Client: The target is an ASCH domain-containing protein from unclassified Caudoviricetes: MTTHTVKSWSHFYDEIVAGRKMHDMRDMKDRDYKVGDFLDLQRYDNVNGKYTGESALVEITYITSRNTPCAFSSSALDRDYCILSLKLIEDGIDGDEHH

The starting minibinder is: GNGPNDDGEEDGPMPPEVMAAMQKIYAEVEKKMPNGEAAMIKAASKVIADFKKKNPKLAKPSVMVRLKDAMVWAVFLAERKLAQ

Predicted complex (target, then binder):
Amino acid sequence: MTTHTVKSWSHFYDEIVAGRKMHDMRDMKDRDYKVGDFLDLQRYDNVNGKYTGESALVEITYITSRNTPCAFSSSALDRDYCILSLKLIEDGIDGDEHH
Amino acid sequence: GNGPNDDGEEDGPMPPEVMAAMQKIYAEVEKKMPNGEAAMIKAASKVIADFKKKNPKLAKPSVMVRLKDAMVWAVFLAERKLAQ
Repeated sequence: MTTHTVKSWSHFYDEIVAGRKMHDMRDMKDRDYKVGDFLDLQRYDNVNGKYTGESALVEITYITSRNTPCAFSSSALDRDYCILSLKLIEDGIDGDEHH
Repeated sequence: GNGPNDDGEEDGPMPPEVMAAMQKIYAEVEKKMPNGEAAMIKAASKVIADFKKKNPKLAKPSVMVRLKDAMVWAVFLAERKLAQ
């Protein structure tokens, strides 16, 4: 089990935290994603080009890759890309853990 | 390095051409909703292919991943609507 700290564009981050977007596409060349791993999504304001300081934790529940045929395999997954299926665990994670 | 860099993506604002391509992906998917999933994917894929052809200098892997994610997201939203 690994927690991957990754940039998340505000456009996508906001939909994930709202529970509307339940997936995220990533490049597997950068990370060895596995089912049961977590993403620590760092909200990135792509208009102003900076991190906002907000974060959210999601669990990877399924991984779709080019070796897992689906409707998008020929159109979206033509390289090392994968689609991570996500479950929102918590947002606005506070570093204070003494409770 | 002050933030995570997981895709080799450059920091900075989204280029206008990328933003326009994303908006067109959403529009084309919505337009093809009555024609089903394959038609929606085909229409969005054409937008992405046209973007790459018109903007070869902008068509870096990091940008292409984002356009493809926009396609996946758009089709998912369309399918949720159709299931209601």

Where do they meet?

Consultant: The binder's opening loop runs past the target's Lys7, Arg26 and Asn46. Its third helix lies across the target's His23, Met25, Phe72 and Tyr81, and the other two helices touch more lightly. All structures and binding effects here are model predictions, so experiments may disagree.

Client: What does arginine in place of the binder's Lys68, in the third helix, do?

Consultant: It is level with the parent by the score. Arginine still rests against the target's Met25 and Tyr81 but loses the salt bridge to Asp78, apparently at little cost.

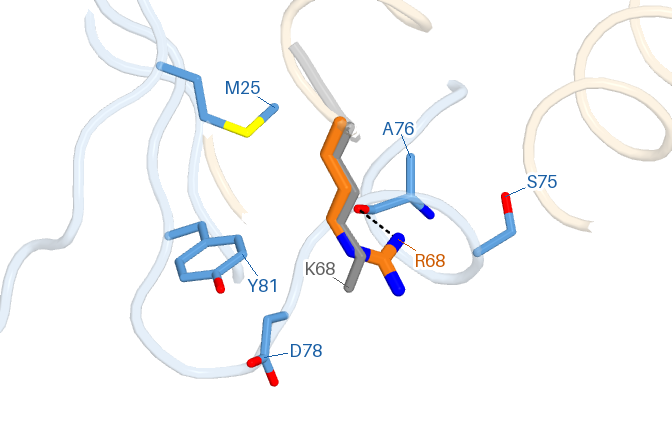
Arginine (orange) in place of Lys68 (gray), with the target's Met25, Asp78 and Tyr81 in blue. Throughout, dashed lines are the polar contacts of just the one model drawn; only those that persist from model to model count as bonds in the text.

Client: And asparagine in place of Lys68?

Consultant: Another tie. Asparagine is shorter and uncharged, but its pose is too uncertain to say which contacts survive.

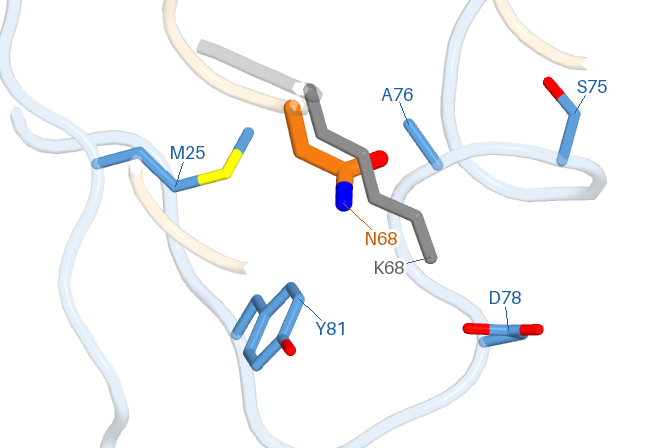
Asparagine in place of Lys68, near the target's Met25, Asp78 and Tyr81.

Client: Alanine in place of Gly3, in the loop?

Consultant: The score does not separate them. Glycine grazes the target's Tyr51, and alanine only brushes Thr5 and Arg31, so neither offers much grip.

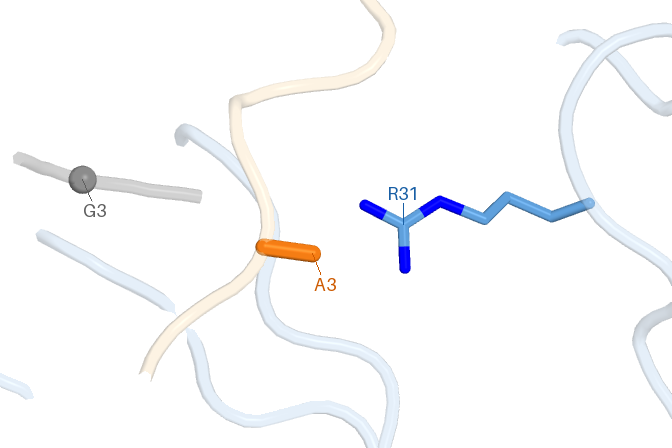
Alanine in place of Gly3 near the target's Arg31, with the old binder laid onto the new pose.

Client: Alanine in place of Glu37, in the second helix, plus glutamate in place of Asp69, in the third?

Consultant: That pair is inferior by the score. In the parent, Glu37 hardly reaches the target's Ala71, whereas Asp69 forms a salt bridge with its Lys21 and a hydrogen bond with His23. Longer glutamate may misplace the charge, but the new pose is unreliable and neither mutation is isolated.

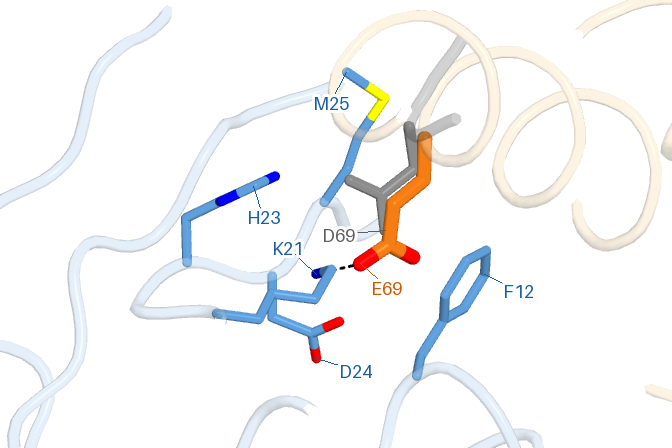
Glutamate in place of Asp69, near the target's Lys21 and His23.

Client: Valine in place of Glu10, in the loop?

Consultant: It comes out even. Glutamate only skims the target's Lys7, while valine makes a backbone hydrogen bond to it and leans on Trp9. Those additions bring no clear gain, so the parent stays.

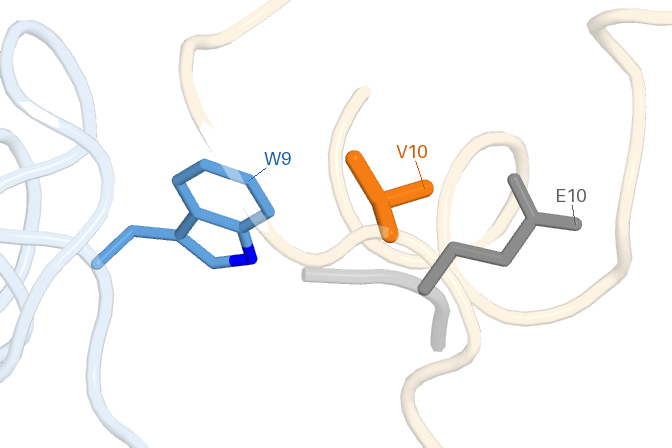
Valine in place of Glu10, beside the target's Trp9.

Client: Proline in place of the loop's Glu9, with methionine in place of the third helix's Trp73?

Consultant: By the score, little changes. Glu9 has only a glancing contact with the target's Lys7, while Trp73 lies against its Glu15, Arg20, Lys21 and His23. No dependable pose shows how the replacements sit.

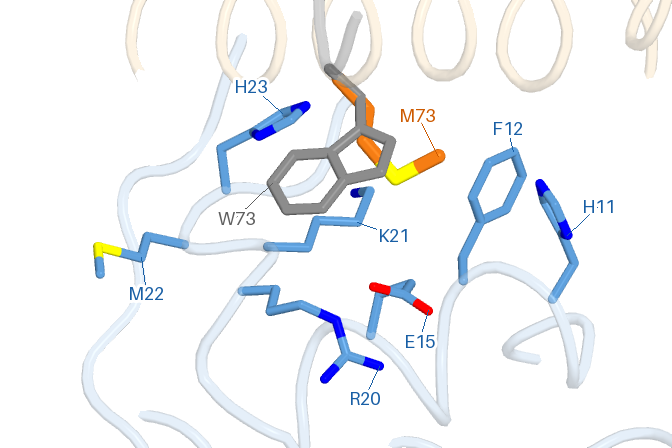
Methionine in place of Trp73, near the target's Glu15, Arg20, Lys21 and His23.

Client: Valine in place of Lys68?

Consultant: This step is on a par with the parent. Valine keeps the target's Met25 and trades Tyr81 and Asp78 for Leu77. Nearby binder residues also let go of Tyr81 while picking up Ala76 and Arg79, which may balance out.

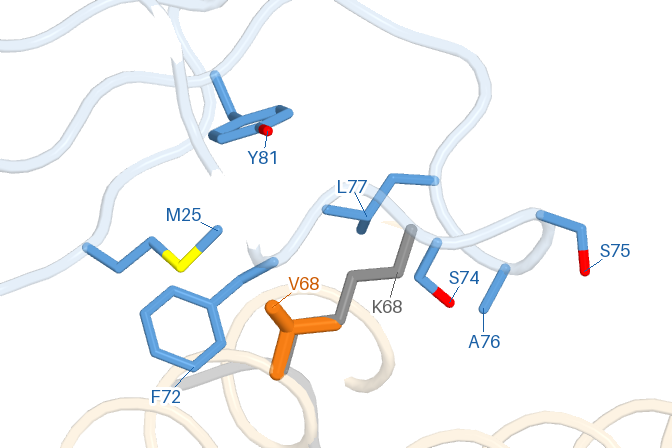
Valine in place of Lys68, near the target's Met25, Leu77 and Tyr81.

Client: Phenylalanine in place of the binder's Val72, in the third helix?

Consultant: Neither is superior by the score. The ring retains the target's Phe72 and Ile83, gives up His23, and reaches Met25 and Ala76. This greasy patch seems to accept either size.

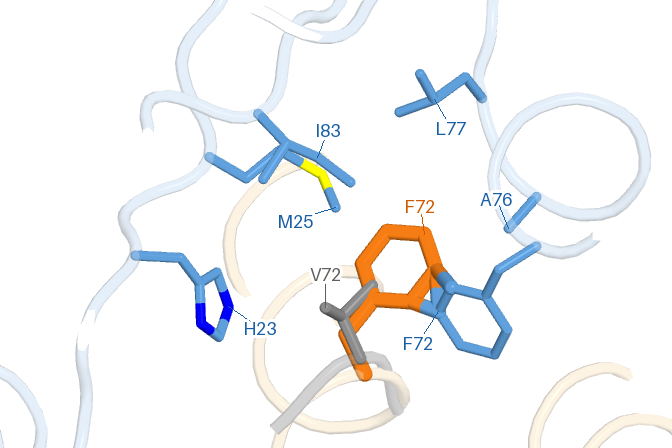
Phenylalanine in place of Val72, among the target's Met25, Phe72, Ala76 and Ile83.

Client: Isoleucine in place of Val75, a turn further along?

Consultant: No real difference results. Valine sits against the target's Phe72. Isoleucine is similarly nonpolar, but its placement is uncertain.

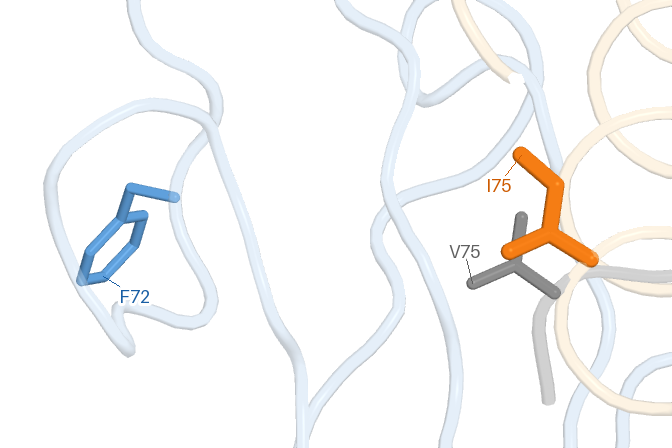
Isoleucine in place of Val75, near the target's Phe72.

Client: Tyrosine in place of the loop's Asp7, with phenylalanine in place of Asp69?

Consultant: By the score, this is inferior. The parent's aspartates form salt bridges with the target's Arg26 and Lys21 respectively, which uncharged rings cannot do. That is a plausible cause, though the pose is doubtful and either mutation could be responsible.

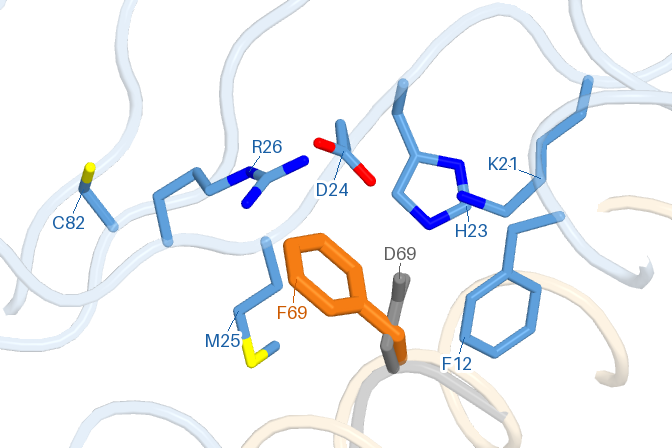
Phenylalanine in place of Asp69 near the target's Lys21 and His23, with the variant laid onto the parent's pose.

Client: Arginine in place of the loop's Pro13, and tryptophan in place of the first helix's Tyr26?

Consultant: Together they match the parent. Proline's firm contact with the target's Val47 fades to a graze, and tyrosine's hydrogen bond to His11 disappears. The binder's Trp73 gains the target's His11 and Phe12, perhaps compensating.

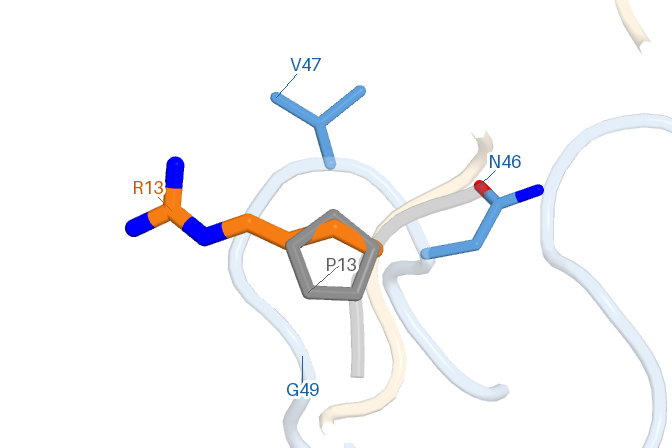
Arginine in place of Pro13, near the target's Asn46, Val47 and Gly49.

Client: Tryptophan in place of Pro61, early in the third helix?

Consultant: The score makes it inferior. Proline's backbone hydrogen-bonds to the target's Tyr81. A bulky ring might disturb that approach, but there is no trustworthy pose to confirm it.

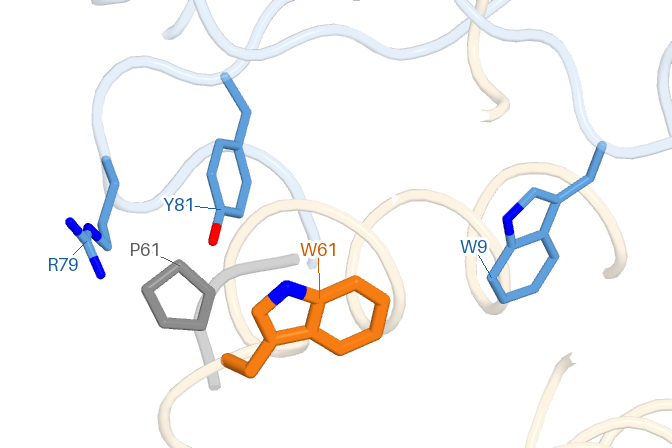
Tryptophan in place of Pro61 near the target's Arg79 and Tyr81, with the variant laid onto the parent's pose.

Client: Aspartate in place of the loop's Asn5, with phenylalanine in place of Trp73?

Consultant: This is far superior by the score and becomes the parent. Asparagine has no lasting contact, whereas aspartate pairs with the target's positively charged Arg31. Phenylalanine keeps tryptophan's partners, the target's Glu15, Arg20, Lys21 and His23. The binder's Phe76 now meets the target's His23 and Phe72, and its Glu37 settles on Ala71. The smaller ring may let the helices seat better, but the credit belongs to the pair.

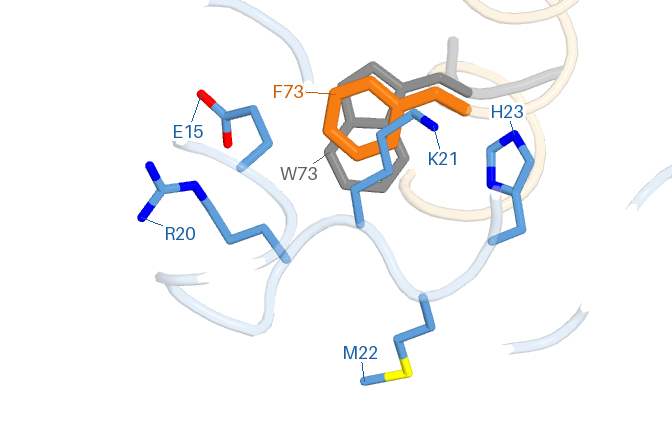
Phenylalanine in place of Trp73, against the target's Glu15, Arg20, Lys21 and His23.

Client: On that parent, leucine in place of Lys68?

Consultant: Leucine is inferior by the score. It holds the target's Met25 and Tyr81 but loses Ala76 and the Asp78 salt bridge, and the binder's Met71 slips off the target's Phe72 and Ser75. Earlier replacements give up that bridge without penalty, so the wider loosening may matter more.

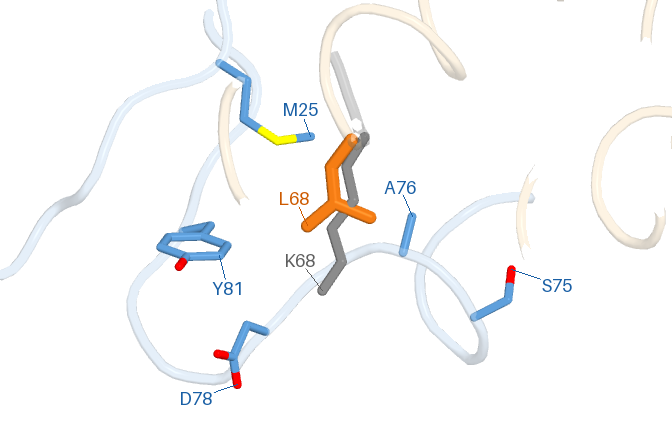
Leucine in place of Lys68, near the target's Met25, Ala76, Asp78 and Tyr81.

Client: Isoleucine in place of Ala70 and tryptophan in place of Val75, both in the third helix?

Consultant: The result is far inferior by the score. They still touch the target's Phe12 and Phe72 respectively, but other binder residues lose their hold on its Ala71, Ser75 and Ala76. Extra bulk at one or both positions probably props the helix away.

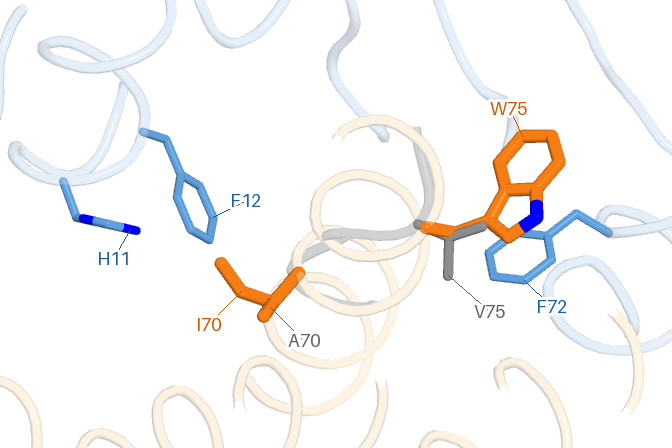
Isoleucine in place of Ala70 and tryptophan in place of Val75, by the target's Phe12 and Phe72.

Client: Methionine in place of Glu10?

Consultant: It is superior by the score and is carried forward. Where glutamate skims the target's Lys7, methionine makes a backbone hydrogen bond to it and lies against Trp9. The binder's Asp6 also pairs with the target's Arg31, and its Asp7 hydrogen-bonds to the Lys7 backbone. Valine makes the same direct contacts on the earlier parent without a gain, so methionine's length or the loop's extra bonds may be the difference.

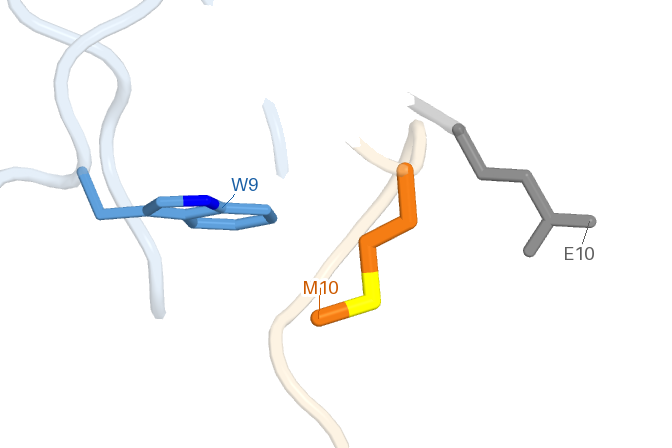
Methionine in place of Glu10, beside the target's Trp9.

Client: Which design is best overall?

Consultant: The one carrying Asp5, Met10 and Phe73: GNGPDDDGEMDGPMPPEVMAAMQKIYAEVEKKMPNGEAAMIKAASKVIADFKKKNPKLAKPSVMVRLKDAMVFAVFLAERKLAQ

It is far superior to the start by the score, with a confidently predicted interface, although Asp6 rather than Asp5 now pairs with the target's Arg31.

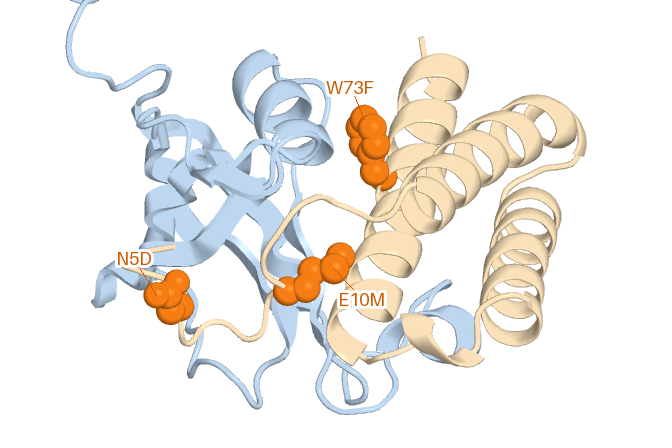
The final complex, with the target pale blue, the binder pale orange and the changed side chains as orange spheres.

Client: So what does this target want from a binder?

Consultant: The predictions favor an acidic loop facing the target's Lys7, Arg26 and Arg31, with methionine at binder position 10 against the target's Trp9. In the third helix, they favor nonpolar side chains at 71, 72, 75 and 76 around the target's Phe72, and phenylalanine at 73, seen only alongside Asp5. They support keeping Lys68 by the target's Asp78 and Asp69 by its Lys21 and His23, though the evidence for Asp69 comes from paired mutations. Avoid tryptophan at 61, leucine at 68, and enlarging 70 and 75 together.